# Nanobody mutations against a zinc-finger protein

The target is a zinc-finger domain-containing protein from a Gammaproteobacteria bacterium: MIKRQNLKILKNHETSISCDGDSVSGRHPKIFLTLKDGSAECYYCGKLFVTEDTHEKYLNKARKNFKKNKKNV

The starting nanobody is: QVQLVESGGGLVQAGGSLRLSCAASGSISSFNDMGWYRQAPGKQRELVAVILLFGTIEYADSVEGRSTISSDNAKNTVYLQLSSLKPEDTAVYYCNALKRRGILSDDYEDYWGQGTQVTVSS

Predicted structure:
Amino acid sequence: MIKRQNLKILKNHETSISCDGDSVSGRHPKIFLTLKDGSAECYYCGKLFVTEDTHEKYLNKARKNFKKNKKNV
Amino acid sequence: QVQLVESGGGLVQAGGSLRLSCAASGSISSFNDMGWYRQAPGKQRELVAVILLFGTIEYADSVEGRSTISSDNAKNTVYLQLSSLKPEDTAVYYCNALKRRGILSDDYEDYWGQGTQVTVSS
């Protein structure tokens, strides 16, 4: 089962975010994260924060990788 | 060095089901993408199913509706449930994991298991 609670998509202009967990993964002390290259990961709960653009760019890279692996024979 | 070991392959009659497992020697939460490819004799290796870093799942059209990919991070294992199997599904199934240096980096490591044979008889 894929755990979607480990991801939050942010607006493109966001450069920082706070995290204190959630009801599923448990609460932790609130920390503040600075996005680097459009993403950040919480050290307590592993929640990943990503901007809309970075999310889309990742999907595009992943789809290209699928085509590359199809031709690796 | 992470190793991937597939299991659960075998001989099954058409219409049957199999569950493939891919056990990793390290934490699967460290990978960006993890999934399954297959290669039939004389054909190119093709995607079957993949779980992306953000939890998005992609299936090949040929198995959509007949396969389910899942993971158990505590056991460092990714599963592929195949159902309504057809002779065309006969192939070696490979587990694949990809780790990028950065989230959008072109610099990545690509890990493959040795494969598990699935043979579907009519």
């Amino acid at each position: 089962m894929i755990k979607r609670q480990n991801l939050k998509i942010l607006k493109n202009h966001e450069t920082s975010i706070s995290c204190d967990g959630d009801s599923v993964s448990g609460r932790h002390p609130k920390i503040f994260l600075t996005l680097k290259d459009g993403s950040a990961e919480c050290y307590y709960c592993g929640k990943l924060f990503v901007t809309e653009d970075t999310h889309e760019k990742y999907l595009n890279k992943a789809r290209k990788n699928f085509k590359k692996n199809k031709k690796n024979v | 060095q992470v190793q991937l070991v597939e299991s659960g392959g075998g001989l099954v009659q058409a219409g049957g089901s199999l569950r493939l497992s891919c056990a990793a020697s390290g934490s699967i939460s460290s990978f960006n993408d993890m999934g399954w490819y297959r290669q039939a004799p004389g054909k190119q290796r093709e995607l079957v199913a993949v779980i992306l870093l953000f939890g998005t799942i992609e299936y090949a059209d040929s198995v959509e509706g007949r396969s389910t990919i899942s993971s158990d991070n505590a056991k460092n294992t990714v599963y592929l449930q195949l159902s309504s199997l057809k002779p065309e599904d006969t192939a070696v199934y490979y587990c694949n994991a990809l780790k990028r240096r950065g989230i959008l980096s072109d610099d990545y490591e690509d890990y493959w298991g040795q494969g598990t044979q699935v043979t579907v008889s009519s």

The site centers on a target helix bearing Tyr58, Lys61, Ala62 and Phe66, and extends to nearby strands and both ends of the chain. The nanobody initially covers it mainly with CDR2 and CDR3, helped by framework residues. Numbering is sequential along each chain, without an antibody scheme.

All structures and binding effects here are computed, not measured. Each candidate is built on and compared with the best design so far, called the parent sequence.

## Ser29Val/Asn32Asp/Met34Val/Arg100Tyr

Problem: What does Ser29Val/Asn32Asp/Met34Val/Arg100Tyr do in CDR1 and CDR3?

Solution: Predicted affinity increases, and this becomes the parent sequence. The pose shifts, bringing CDR1 against the target's N-terminus. Asp32, now negatively charged, forms a salt bridge with target Arg4 and a backbone hydrogen bond to Lys3. Val34 gains packing on target Ile2 and Lys3, Val29 grazes Met1, and position 100 trades Lys61 for Tyr58. Individual contributions cannot be separated here.

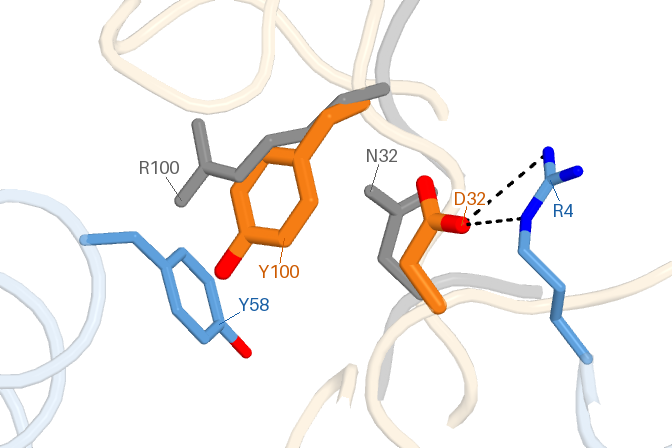
Arg100Tyr and Asn32Asp near target Arg4 and Tyr58, with the old binder laid onto the new pose, old side chains gray, new ones orange and target residues blue. In every panel, a dashed line is a polar contact in that particular model; a bond that most other predictions lack is treated as absent in the text.

## Asp32Asn/Val34Met/Gly102Ala

Problem: How does Asp32Asn/Val34Met/Gly102Ala fare in the same loops?

Solution: It is predicted to bind far more weakly and is dropped. No reliable pose emerges. Undoing the charge and packing that engaged the target's N-terminus is a plausible cause, though Gly102Ala may contribute.

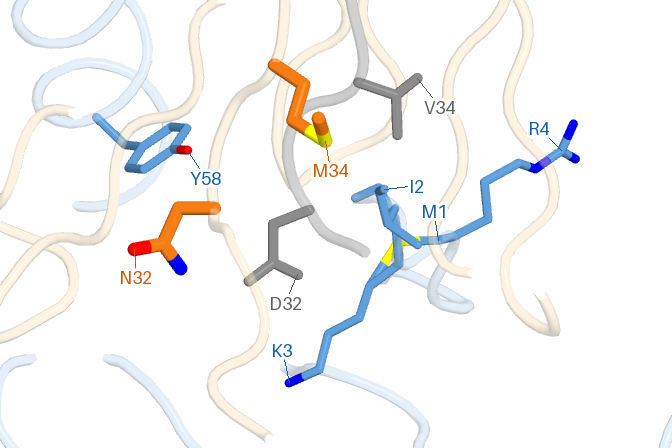
Val34Met and Asp32Asn with target Met1, Ile2, Lys3, Arg4 and Tyr58.

## Tyr59Arg

Problem: What follows from Tyr59Arg in CDR2?

Solution: The candidate is predicted to bind more tightly and is carried forward. The tyrosine only brushes target Phe66, and the arginine has no lasting contact. Binder Asp33 and Thr56 gain packing on target Tyr58 and Leu59, respectively, so the benefit may be indirect.

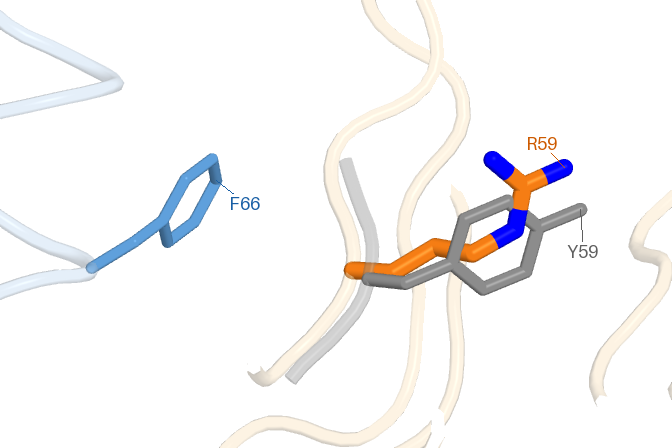
Tyr59Arg with target Phe66.

## Leu52Asp/Leu53Ile/Phe54Asn

Problem: How does CDR2 respond to Leu52Asp/Leu53Ile/Phe54Asn?

Solution: Predicted affinity decreases sharply, so the parent sequence stays. The pose shifts, and Asp52 lacks leucine's packing on target Tyr58, Ala62 and Phe66. Ile53 loses target Leu7, while Asn54 replaces broad packing with a hydrogen bond to target His55. Lost nonpolar contact probably explains the decline.

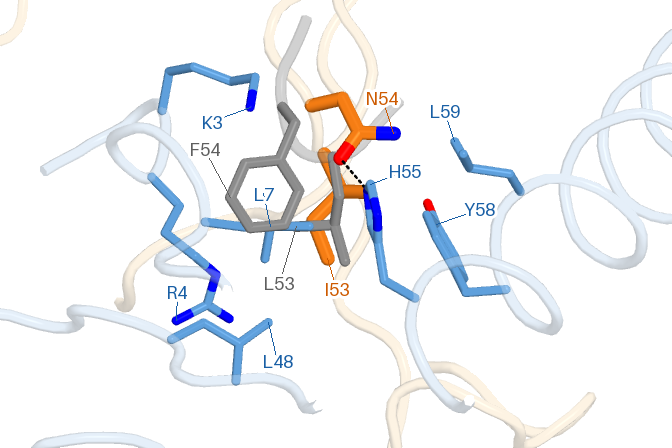
Leu53Ile and Phe54Asn with target residues including Leu7, Leu48, His55 and Tyr58.

## Leu98Ile

Problem: What is the effect of Leu98Ile in CDR3?

Solution: Predicted affinity is essentially unchanged, and the mutation is set aside. Neither of these similar side chains touches the target consistently.

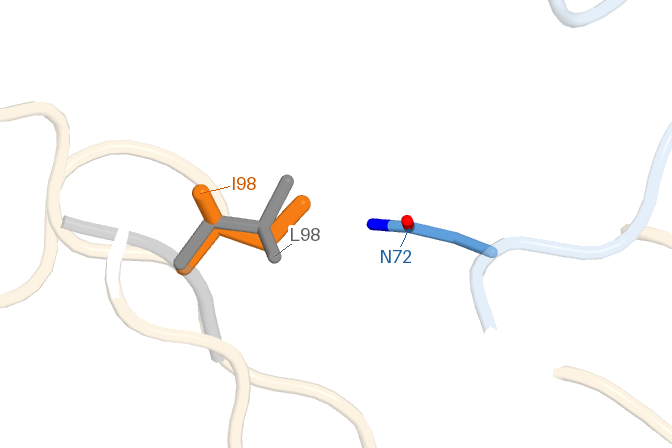
Leu98Ile with target Asn72.

## Ser30Asn

Problem: What does Ser30Asn do in CDR1?

Solution: The candidate is predicted to bind about as well as the parent sequence, which stays. Asn30 keeps serine's packing on target Arg4 and adds hydrogen bonds with Met1 and Arg4. Losses nearby, including binder Val34's packing on target Ile2, may offset these.

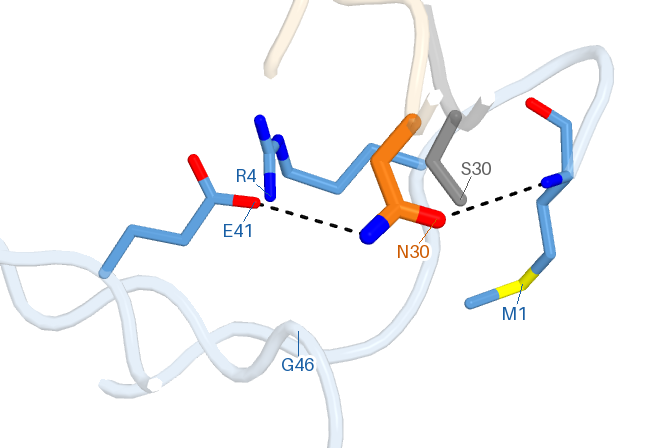
Ser30Asn with target Met1, Arg4, Glu41 and Gly46.

## Phe31Leu/Leu53Asp/Asp106Thr

Problem: What happens with Phe31Leu/Leu53Asp/Asp106Thr, spanning all three CDRs?

Solution: Much weaker binding is predicted, and the candidate is dropped. In a shifted pose, Leu31 lacks the backbone bond to target Arg4, and Thr106 gives up the salt bridge to target Lys61. Asp53 hydrogen-bonds to target Tyr58 but abandons Leu7 and Leu48, nonpolar partners ill suited to a charge. Any of these losses could matter.

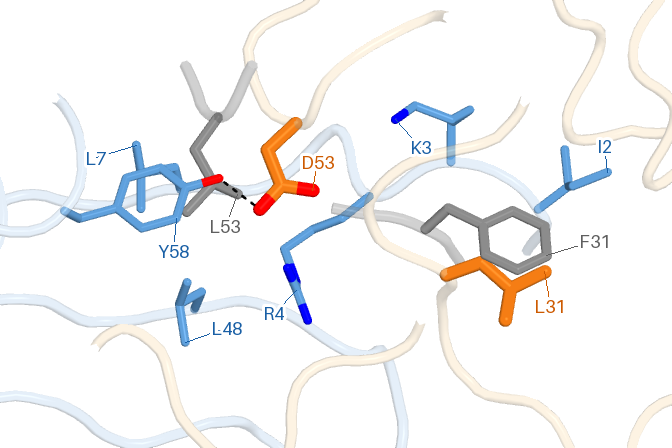
Leu53Asp and Phe31Leu with target residues including Ile2, Arg4, Leu7, Leu48 and Tyr58.

## Val29Ser/Asp32Asn/Arg101Pro

Problem: How does Val29Ser/Asp32Asn/Arg101Pro fare in CDR1 and CDR3?

Solution: It is predicted to bind more weakly and is not kept. Positions 29 and 101 have little or no target contact before or after. Neutral Asn32 loses the salt bridge to target Arg4 and the backbone bond to Lys3, making it the likeliest cause.

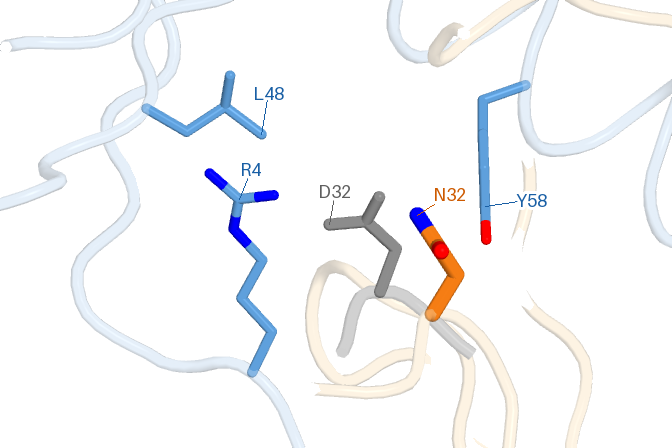
Asp32Asn with target Arg4, Leu48 and Tyr58.

## Ser30Asn/Leu98Ile/Glu109Ile

Problem: What results from combining Ser30Asn/Leu98Ile/Glu109Ile?

Solution: Predicted affinity increases, giving a new parent sequence. Asn30 adds a hydrogen bond to target Met1's backbone, and binder Ile28 and Arg45 gain packing on target Met1 and Val73, respectively. Positions 98 and 109 remain without steady contacts. The first two mutations are neutral alone, which suggests an indirect effect of Glu109Ile or of the combination.

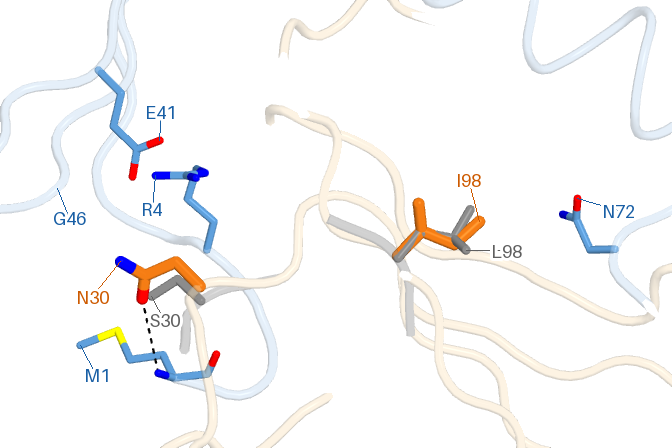
Ser30Asn and Leu98Ile with target Met1, Arg4, Glu41, Gly46 and Asn72.

## Ile103Asp/Leu104Met

Problem: How does CDR3 respond to Ile103Asp/Leu104Met?

Solution: Predicted affinity decreases greatly, and both mutations are dropped. Ile103 packs on target Val50, Thr54 and Tyr58, whereas aspartate merely grazes the like-charged target Asp37. Met104 keeps target Thr54 and Tyr58 but loses Lys57 and the backbone bond to Lys61. This patch seems poorly suited to an acid.

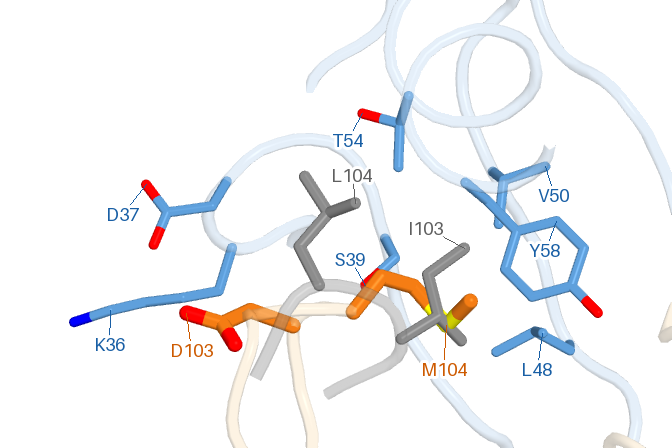
Leu104Met and Ile103Asp with target residues including Asp37, Val50, Thr54 and Tyr58.

## Val34Met

Problem: What does Val34Met do alone in CDR1?

Solution: The candidate is predicted to bind more weakly, so valine stays. Both residues pack on target Ile2 and Lys3, leaving the result largely unexplained by direct contacts. The longer methionine may disturb its neighbors, since binder Val78 loses target Ile2.

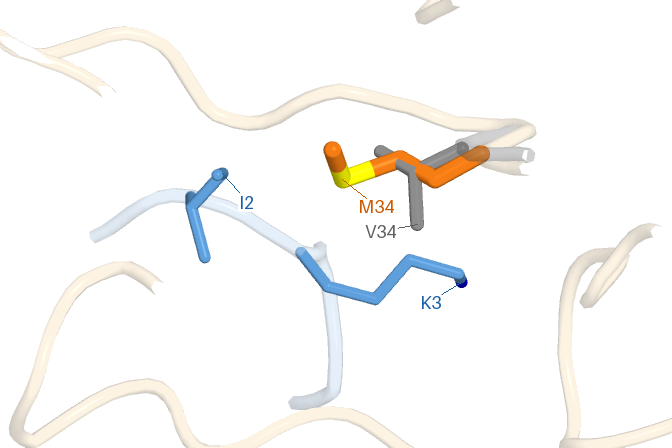
Val34Met with target Ile2 and Lys3.

## Asn30Ser/Asp32Asn/Val34Met/Ile109Tyr

Problem: What follows from Asn30Ser/Asp32Asn/Val34Met/Ile109Tyr in CDR1 and CDR3?

Solution: A large decrease in affinity is predicted, and the parent sequence stands. The pose shifts, and positions 30, 32 and 34 all release the target's first four residues, including the Arg4 salt bridge. Position 109 has no steady contact either way. CDR1's lost grip probably dominates.

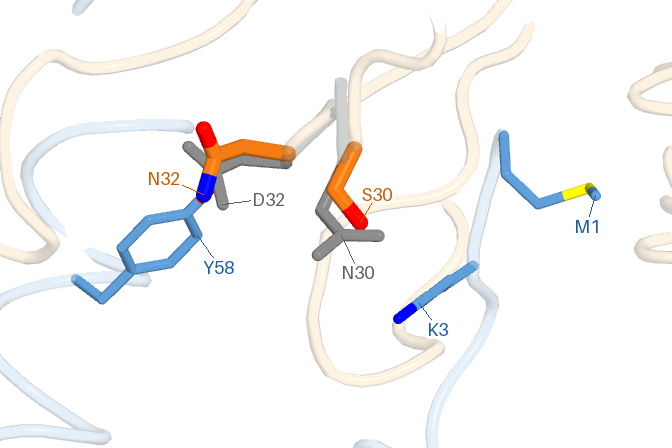
Asn30Ser and Asp32Asn with target Met1, Lys3 and Tyr58, the old binder laid onto the new pose.

## Leu52Ser

Problem: What is the effect of Leu52Ser in CDR2?

Solution: It is predicted to bind far more weakly and is discarded. Serine preserves the backbone bond to target Lys3 but loses the packing on Tyr58, Ala62 and Phe66. As with aspartate earlier, a short polar side chain apparently cannot cover this hydrophobic helix face.

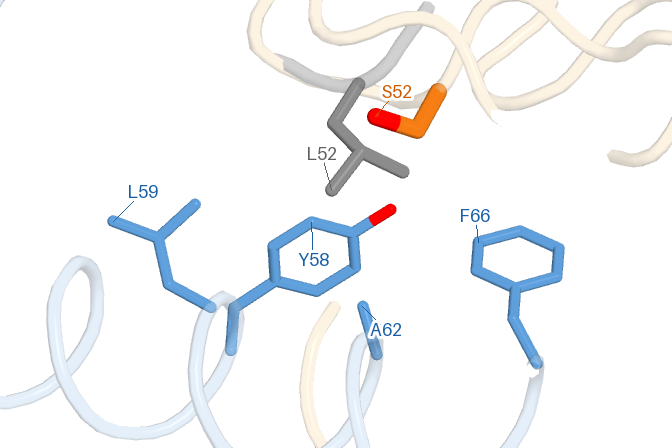
Leu52Ser with target Tyr58, Leu59, Ala62 and Phe66.

## Ile28Pro

Problem: How does CDR1 respond to Ile28Pro?

Solution: Predicted affinity decreases, so isoleucine stays. Proline loses the packing on target Met1, and binder Ala24 and Val34 lose target Ile2. Its rigid ring may also reshape the loop.

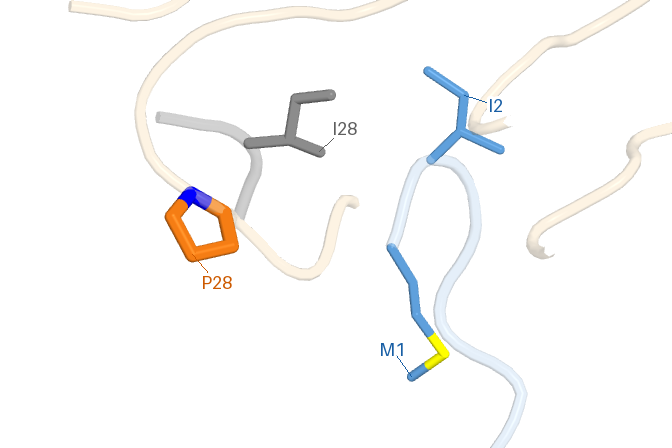
Ile28Pro with target Met1 and Ile2.

## Val29Leu/Val50Trp/Leu53Ile

Problem: What happens with Val29Leu/Val50Trp/Leu53Ile in CDR1 and CDR2?

Solution: The candidate is predicted to bind much more weakly and is dropped. All three positions keep their partners: target Met1 for 29, Phe66 for 50, and Leu48 and Tyr58 for 53. These contacts do not explain the result, though bulkier or differently branched side chains may strain the fit.

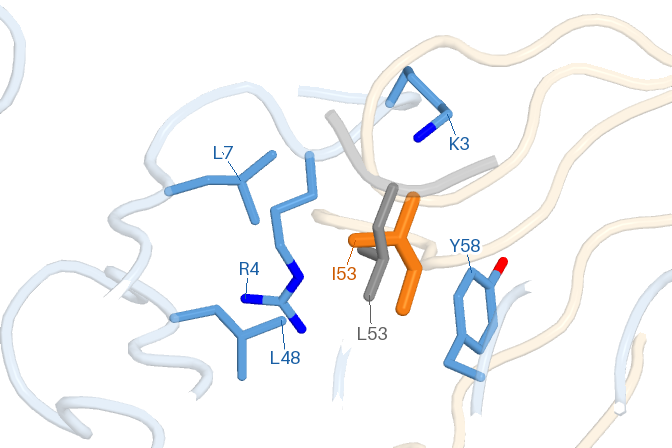
Leu53Ile with target residues including Lys3, Leu48 and Tyr58.

## Val34Ile/Ile103Pro

Problem: How does Val34Ile/Ile103Pro fare in CDR1 and CDR3?

Solution: Predicted affinity decreases steeply, and neither mutation is kept. Ile34 retains valine's partners, while Pro103 trades target Val50 for Asp37. Binder Asp33 and Leu52 both lose target Tyr58, suggesting a wider disturbance around that ring.

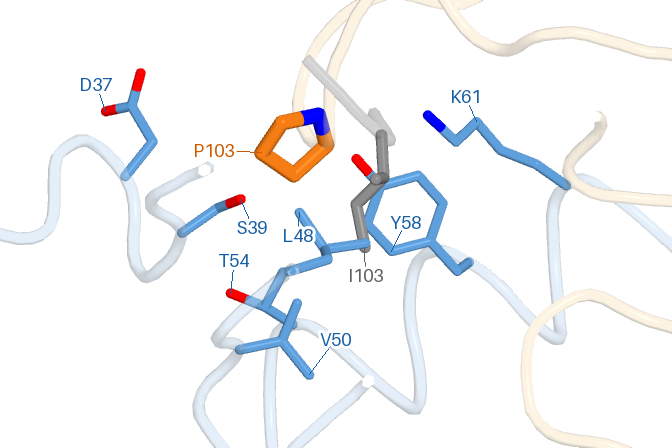
Ile103Pro with target residues including Asp37, Val50, Thr54 and Tyr58.

## Phe54Gln/Tyr108Ala

Problem: What does Phe54Gln/Tyr108Ala do in CDR2 and CDR3?

Solution: It is predicted to bind more tightly and becomes the parent sequence. Gln54 keeps phenylalanine's packing on target Leu7, Ile9 and His55 but loses Lys8 and Val50, while binder Leu53 gains target His55. Position 108 has no steady contact before or after. An aromatic ring appears unnecessary at 54, but the gain cannot be assigned to either mutation.

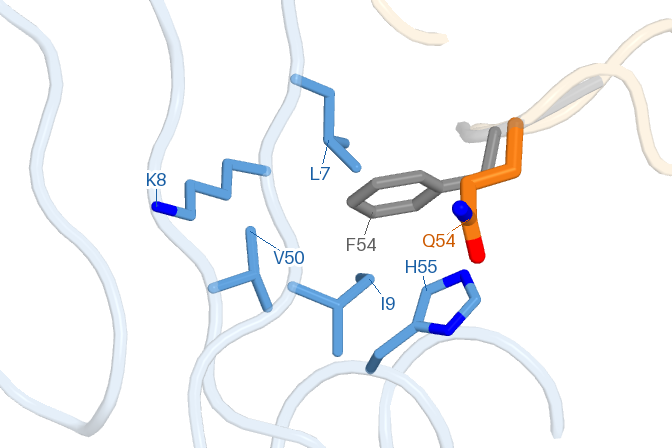
Phe54Gln with target Leu7, Lys8, Ile9, Val50 and His55.

## What this target wants from a binder

The best design has a confidently modeled interface and is predicted to bind far more tightly than the start: QVQLVESGGGLVQAGGSLRLSCAASGSIVNFDDVGWYRQAPGKQRELVAVILLQGTIERADSVEGRSTISSDNAKNTVYLQLSSLKPEDTAVYYCNAIKYRGILSDDAIDYWGQGTQVTVSS

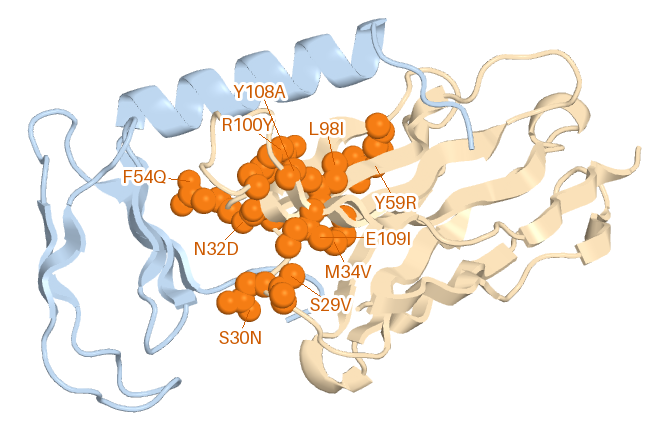
The final complex, with the target pale blue, the binder pale orange and side chains that differ from the start as orange spheres.

The predictions favor a CDR1 that grips the target's N-terminus, with nonpolar Ile28 on Met1, acidic Asp32 beside Arg4 and compact Val34 on Lys3, supported by backbone hydrogen bonds from Phe31.

They also favor aliphatic side chains around target Tyr58: binder Leu52, Leu53, Ile103 and Leu104, alongside a hydrogen bond from Asp33. The evidence is clearest for Leu52, as the others change only in combinations. Position 54 accepts glutamine. At the edges, binder Glu58, Asp106 and Asp110 pair with target Arg63, Lys61 and Lys71. Arg59 is favored despite lacking a steady contact.

The predictions argue against a short polar residue at binder position 52, proline at 28 and methionine at 34. Less certainly, they disfavor removing the charge at 32 or replacing Leu53 or Ile103, especially with an acid.